Mutating a minibinder against an MgsA ATPase domain

The target is the MgsA AAA+ ATPase C-terminal domain-containing protein from Biomphalaria glabrata.

Target sequence: MRGSDASAALYWMTRMLEGGENPLFIARRLVIFASEDIGLADPAALNLAVATHQACQFIGMPECNLNLAHCVIYLARAPKSTEVLQALQAARKCVQSHQGALPPVPLHLRNAPNKFLKNLGNDLL

Starting minibinder: MSEEERRARRSRFEALFLRVFMAPGPDFSPDEIEEVLDAFDEFLEENPDASYEEAEAYLLEILERIRRRRRRR

Backbone model:
Amino acid sequence: MRGSDASAALYWMTRMLEGGENPLFIARRLVIFASEDIGLADPAALNLAVATHQACQFIGMPECNLNLAHCVIYLARAPKSTEVLQALQAARKCVQSHQGALPPVPLHLRNAPNKFLKNLGNDLL
Amino acid sequence: MSEEERRARRSRFEALFLRVFMAPGPDFSPDEIEEVLDAFDEFLEENPDASYEEAEAYLLEILERIRRRRRRR
């Protein structure tokens, strides 16, 4: 009865929307959640979340609250895995450890953290 | 403090709330969710520069308080 009729996620979402939260901000968080917290455990989650964001953009409030509710319920019930987030974090750590050596990505394609590194990359080319 | 101001401060941590409320397992009643929001708002008023990690730790503490209370109901 509890988890089958009304979920904490749906109450939370409704509470935020009633308080004036921008539905596109909620939809944006759902897209991120679909990869961060669900990931490969349910590959369809990301597609639904992106479709939901698009629907919110086309339709707007109040009608897009149904699109949001649909997505929230699906994502709340989906199996969860953070393996994608963990792998990305590990990969970023690995790249950051290499920045004192020759980088694998050409310097002109990177956002340099300061002018010195940017100028160094340009000089080497 | 207005509801709008409290919501704005919380919005930085929406990912935490989604993770908590979308987790498999414990369901929170509307009253419990409001209690979490109120306690978290007070935390942010006292700690406006709280890191994500600090906010996560405090949220887990609030949730554990609620779980202990449920066991007595």
């Amino acid at each position: 009865m509890r988890g089958s009729d009304a979920s904490a996620a749906l109450y939370w979402m409704t509470r935020m929307l009633e308080g004036g939260e921008n539905p596109l901000f909620i939809a944006r968080r759902l897209v991120i959640f679909a990869s961060e917290d669900i990931g490969l455990a349910d590959p369809a989650a990301l597609n639904l979340a992106v479709a939901t964001h698009q629907a919110c953009q086309f339709i707007g409030m109040p009608e897009c609250n149904l699109n949001l509710a649909h997505c929230v319920i699906y994502l709340a019930r989906a199996p969860k895995s953070t393996e994608v987030l963990q792998a990305l974090q590990a990969a970023r750590k690995c790249v950051q450890s290499h920045q004192g050596a020759l980088p694998p990505v050409p310097l002109h394609l990177r956002n340099a953290p300061n002018k010195f590194l940017k100028n160094l990359g340009n000089d080497l080319l | 403090m207005s509801e709008e101001e409290r919501r704005a401060r919380r919005s930085r941590f929406e990912a935490l709330f989604l993770r908590v409320f979308m987790a498999p397992g414990p369901d929170f009643s509307p009253d419990e969710i409001e209690e979490v929001l109120d306690a978290f708002d007070e935390f942010l008023e006292e700690n406006p520069d709280a890191s994500y990690e600090e906010a996560e730790a405090y949220l887990l503490e609030i949730l554990e308080r609620i779980r202990r209370r449920r066991r007595r109901r």

All structures and binding effects here are computed predictions, not experimental measurements.

The first step combines E14K, L18F and E34I, and predicted binding is much weaker. No reliable pose emerges, so only the old contacts offer clues. In the first helix, L18 packs against target W12 and R29, and E14 lies near the like-charged target E21. In the second, E34 makes a hydrogen bond to target Y11 and a salt bridge to target R15, both impossible for isoleucine.

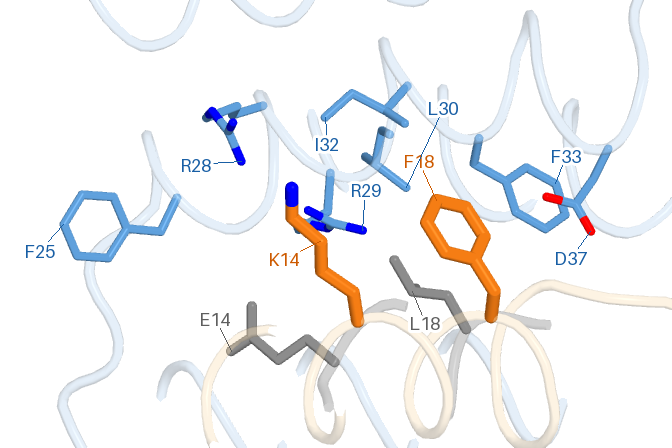
L18F and E14K overlaid on the earlier pose, with old side chains gray, new ones orange and target residues, including F25, R29 and L30, blue. In every panel, a dashed line is a polar contact in that particular model; some don't hold up in repeat predictions, and the text doesn't count them.

With E3D and E34W, predicted affinity is far lower, and the binder cannot be placed with confidence. Both original glutamates pair with target R15. Aspartate keeps the charge with less reach, while tryptophan trades it for bulk.

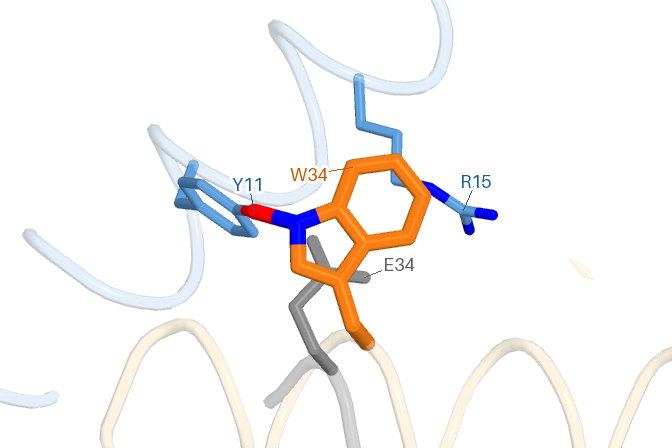
E34W beside target Y11 and R15.

Next come A15G, I33V and E34D, which are computed to be favorable. D34 keeps the hydrogen bond to target Y11 and the salt bridge to target R15, suggesting that a shorter acid suffices. V33 still packs against target A8 and Y11 and adds W12, while position 15 only grazes target R29 either way. All three mutations enter the parent sequence.

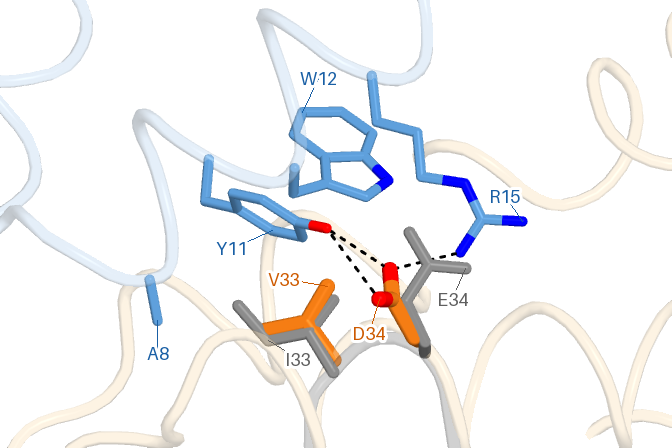
I33V and E34D with target A8, Y11, W12 and R15.

The pair M22I and A23K is predicted to destabilize the complex. M22, in the first helix, reaches a hydrophobic pocket of target L30, F33, V72, L75 and A76. The shorter, branched isoleucine misses L30 and V72, and K23, in the following loop, finds no lasting partner.

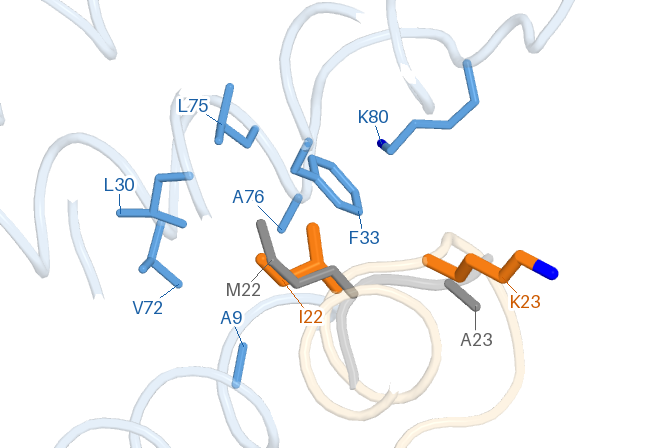
M22I and A23K near target L30, F33, V72, L75 and A76.

For F21V, M22Q and D38N, the predicted effect is strongly negative, with no dependable pose. The mutations shrink the ring lying against target A8, A9 and W12, offer the hydrophobic pocket a polar amide, and remove a charge paired with target R15. Any of these could contribute.

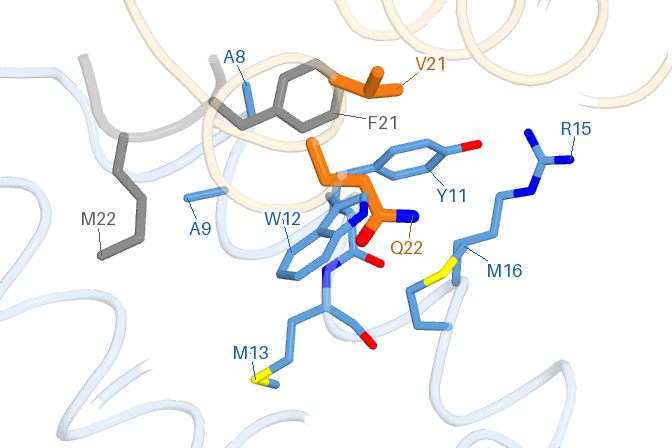
M22Q and F21V overlaid on the earlier pose, with target A8, A9 and W12.

Introducing P24L, D27E and V33L makes predicted binding much weaker and leaves the pose uncertain. In the parent sequence's loop, P24 rests on target K80, and D27 hydrogen-bonds to the backbone of target A8. Those contacts may depend on proline's rigidity and aspartate's short reach. Leucine's size alone is a poor explanation, since the equally large isoleucine fits at 33.

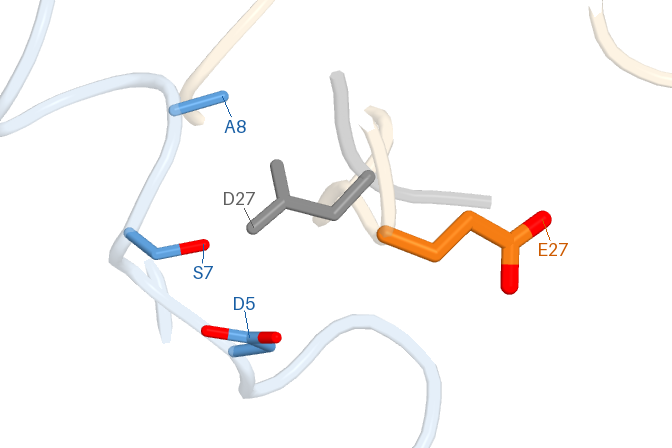
D27E beside target D5, S7 and A8.

The step with M22W, F28H and P30V is computed to be highly unfavorable, and no convincing complex forms. Tryptophan may be too bulky for the pocket around binder M22. The other mutations disturb the packing of binder F28 on target A8 and binder P30 on target Y11.

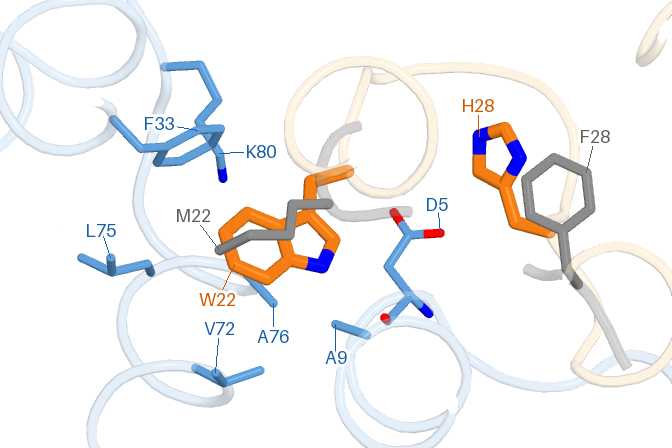
M22W and F28H with target residues including D5, F33, V72 and L75.

R19N, M22N and L37S give far lower predicted affinity, without a trustworthy pose. R19 gives up its charge pairing with target E36 and D37. Small polar groups replace both the pocket methionine and the leucine covering target W12 and R15, probably sacrificing hydrophobic burial.

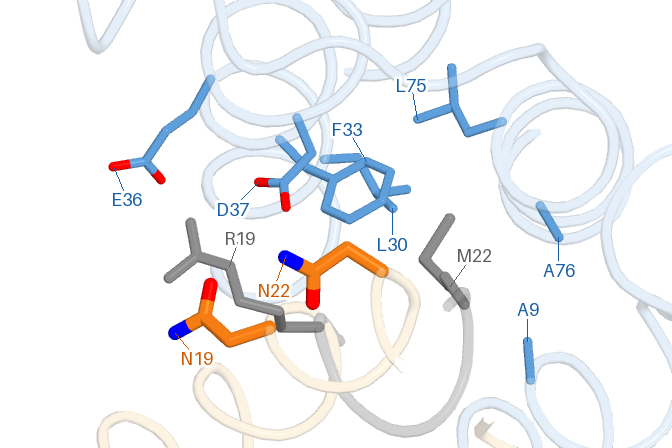
M22N and R19N overlaid on the earlier pose, near target F33, E36 and D37.

Together, E3Y, D34W and L37Y are predicted to destabilize the complex greatly, leaving its geometry unresolved. E3 has no persistent contact in this parent sequence, so the second helix is the likelier cause. There the acid facing target R15 disappears, and two large rings may crowd target Y11 and W12.

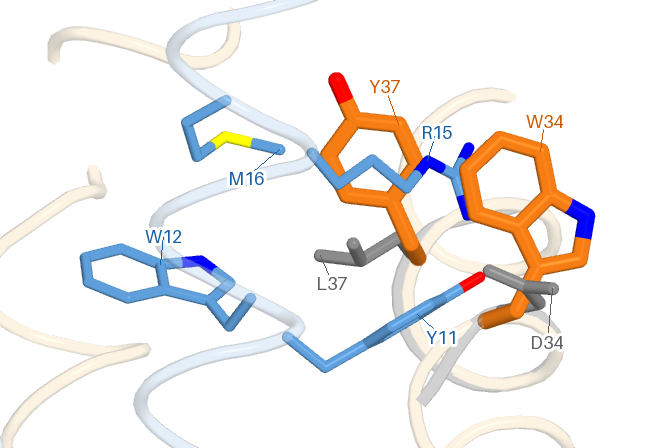
L37Y and D34W overlaid on the earlier pose, with target Y11, W12 and R15.

When E14K, A23V and D27F are combined, the predicted effect is strongly negative. K14 does turn a like-charge encounter with target E21 into a salt bridge, and V23 only brushes the target. However, F27 cannot keep aspartate's hydrogen bond to the target A8 backbone, the pose shifts, and binder R7 and S11 lose hydrogen bonds. One attractive new pair need not improve a whole interface.

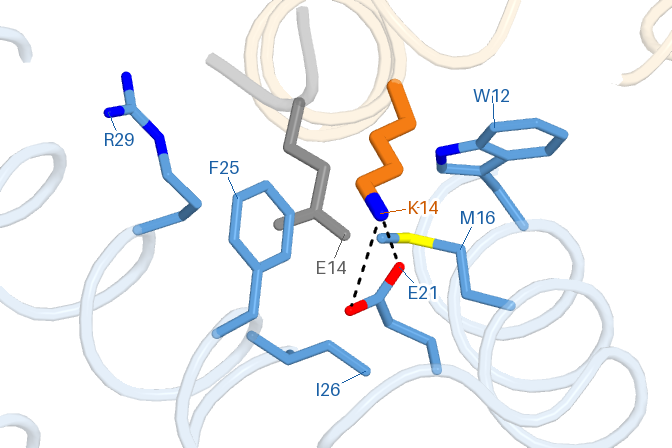
E14K among target W12, M16, E21 and F25.

Predicted binding is much weaker with S11N, F17M and D34W, which yield no credible pose. S11 hydrogen-bonds to target E21, and F17 packs against target W12 in the parent sequence. As in every variant carrying tryptophan at 34, a salt bridge to target R15 is no longer possible there.

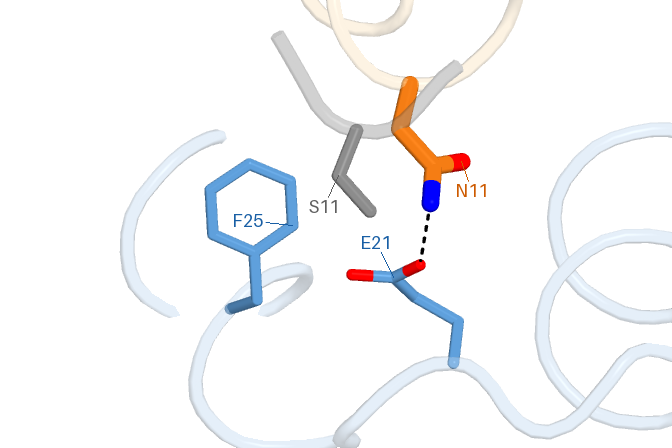
S11N near target E21 and F25.

R7Y, G25Y and F28H lower the predicted affinity. R7 hydrogen-bonds to the backbone of target G19 and G20, whereas Y7 only packs against target M16. In the loop, Y25 finds no stable contact and H28 nearly loses touch with target A8. The hydrogen bond from binder S11 to target E21 also disappears.

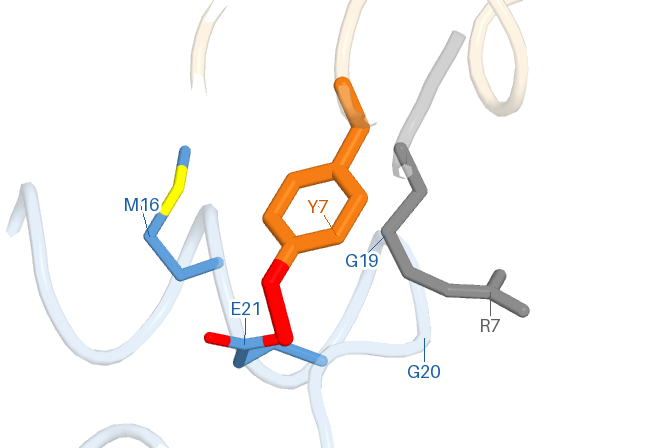
R7Y with target M16, G19, G20 and E21.

The combination of L18Y, M22W and D38Q is computed to be very unfavorable, with no pose to rely on. L18 sits among target W12, R29 and L30, next to the methionine pocket, so two larger rings may overfill this surface. Glutamine also removes the charge pairing between binder D38 and target R15.

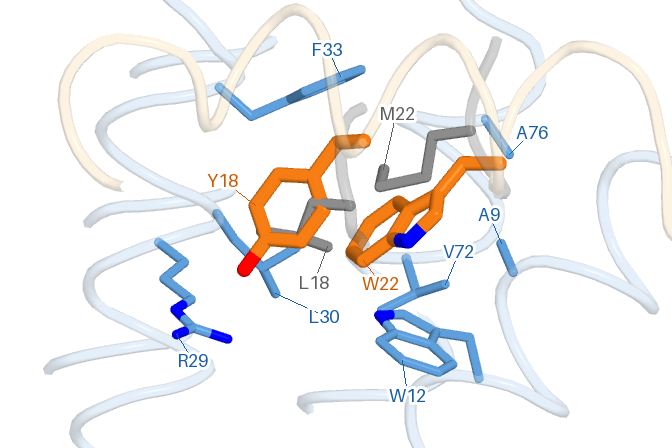
M22W and L18Y near target W12, R29, L30 and F33.

With S11R and E14S, predicted binding is stronger. R11 replaces serine's hydrogen bond to target E21 with a salt bridge and packs against target F25. S14 removes the negative charge near that same glutamate and touches target W12, F25 and R29. Better charge matching is a plausible reason, and both mutations join the parent sequence.

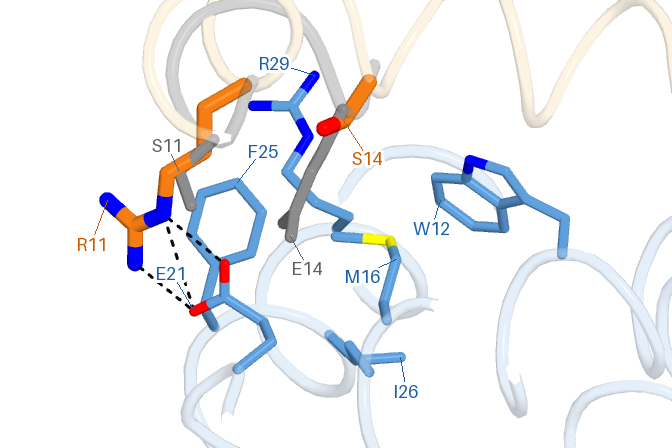
E14S and S11R with target W12, E21, F25 and R29.

A8R, F17M and M22I have a large negative predicted effect. Binder position 8 makes no regular contact before or after, and M17 still meets target W12, though without an aromatic ring. I22 loses target V72 and L75, again suggesting that isoleucine fills the pocket less well.

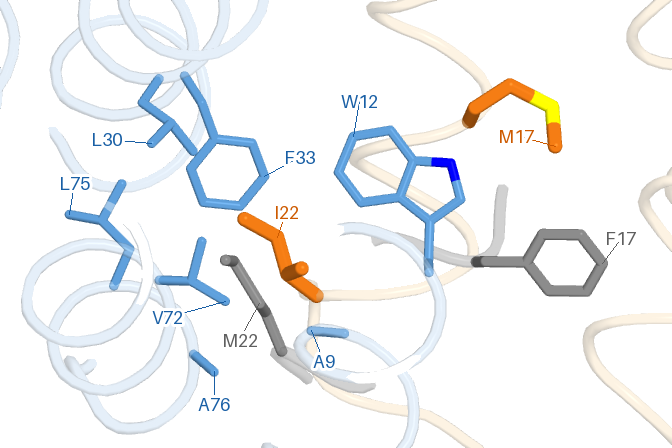
M22I and F17M with target W12, F33, V72 and L75.

Pairing F17M with R19H gives lower predicted affinity. Arginine's salt bridges to target E36 and D37 give way to a hydrogen bond from histidine to D37. M17 stays against target W12, so its contacts do not reveal whether it shares the cost.

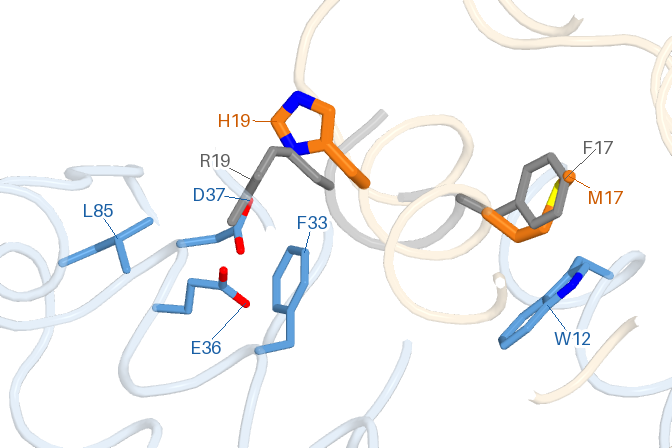
R19H and F17M with target W12, E36 and D37.

R19H, L37V and Y52E are predicted to stabilize the complex greatly. Here H19 leaves the acidic partners, packs against target R29, I32 and F33, and hydrogen-bonds to the R29 backbone. V37 keeps target W12 but releases R15, and position 52, in the third helix, stays out of contact. The contrast with the previous step suggests that histidine's value depends on its context. All three pass into the parent sequence.

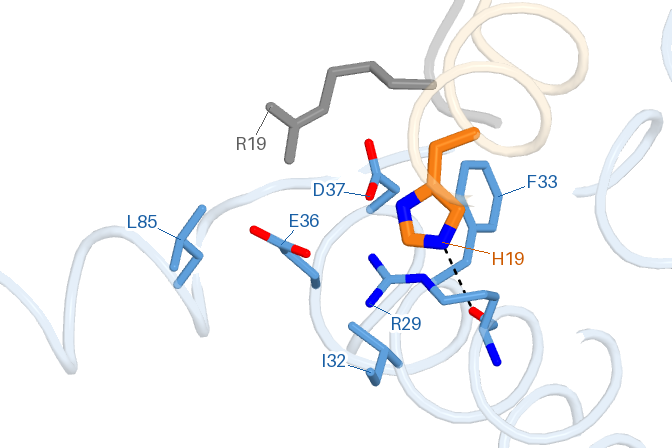
R19H among target R29, I32, F33, E36 and D37.

On this parent sequence, M22I and A23K make predicted binding much weaker. K23 now forms a salt bridge with target D37, but I22 trades target L30 and V72 for L75, and binder H19 loses its hold on target R29.

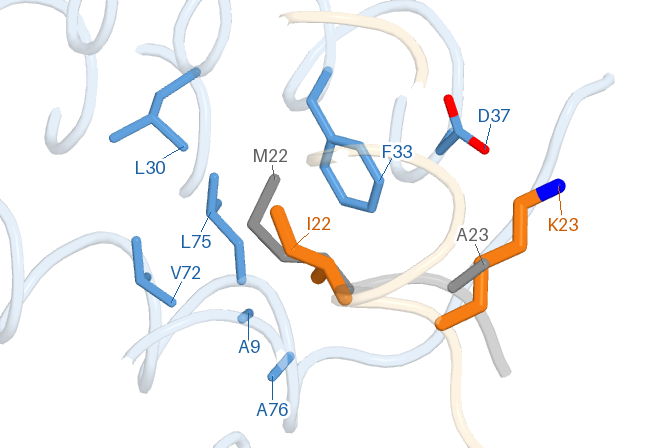
M22I and A23K near target L30, F33, D37 and V72.

The predicted effect of E4A, F17M and A23K is negative. Binder position 4 remains off the interface, and M17 still touches target W12. K23 again pairs with target D37, while H19 exchanges its bond to the target R29 backbone for one to D37. The lysine may pull this region out of its preferred fit.

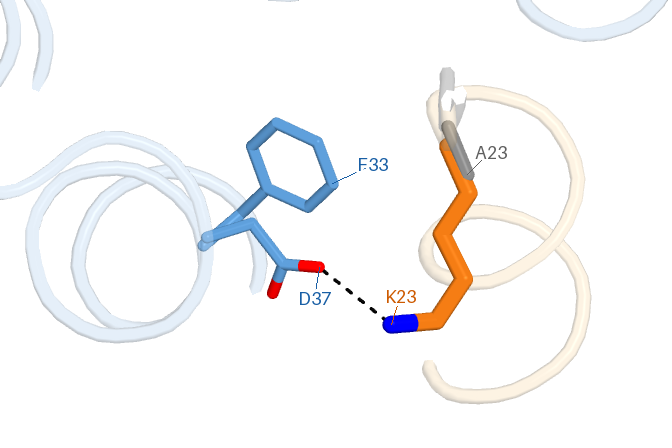
A23K beside target F33 and D37.

The best design carries S11R, E14S, A15G, R19H, I33V, E34D, L37V and Y52E. Its predicted binding is far stronger than that of the starting minibinder, and its interface is modelled with confidence.

Final sequence: MSEEERRARRRRFSGLFLHVFMAPGPDFSPDEVDEVVDAFDEFLEENPDASEEEAEAYLLEILERIRRRRRRR

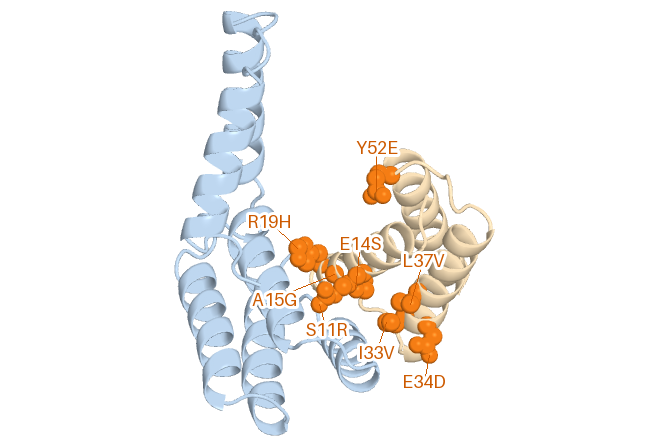
The final complex, with the target pale blue, the binder pale orange and the mutated side chains as orange spheres.

The predictions favor a hydrophobic center with matched charges around it, although the mutations come in groups and individual contributions remain inferences. Binder M22 supplies a flexible, unbranched side chain to the pocket of target L30, F33, V72 and A76. Binder F17, L18 and F21, with the compact V33 and V37, surround target W12, while H19 lies against target R29, I32 and F33. Around this center, the predictions favor a positive residue at binder 11 facing target E21, a small neutral one at 14, and acids at 34 and 38 facing target R15. They also favor keeping binder P24, D27 and P30, which meet target K80, the S7 and A8 backbone, and Y11, respectively.

Designs are predicted to fare worse with branched, polar or bulky replacements for binder M22, aromatic rings at 18 or 37, methionine at 17, or no acid at 34. The same holds for lysine at binder 14 or 23, even when it forms a salt bridge, so each new contact should be weighed against those lost elsewhere.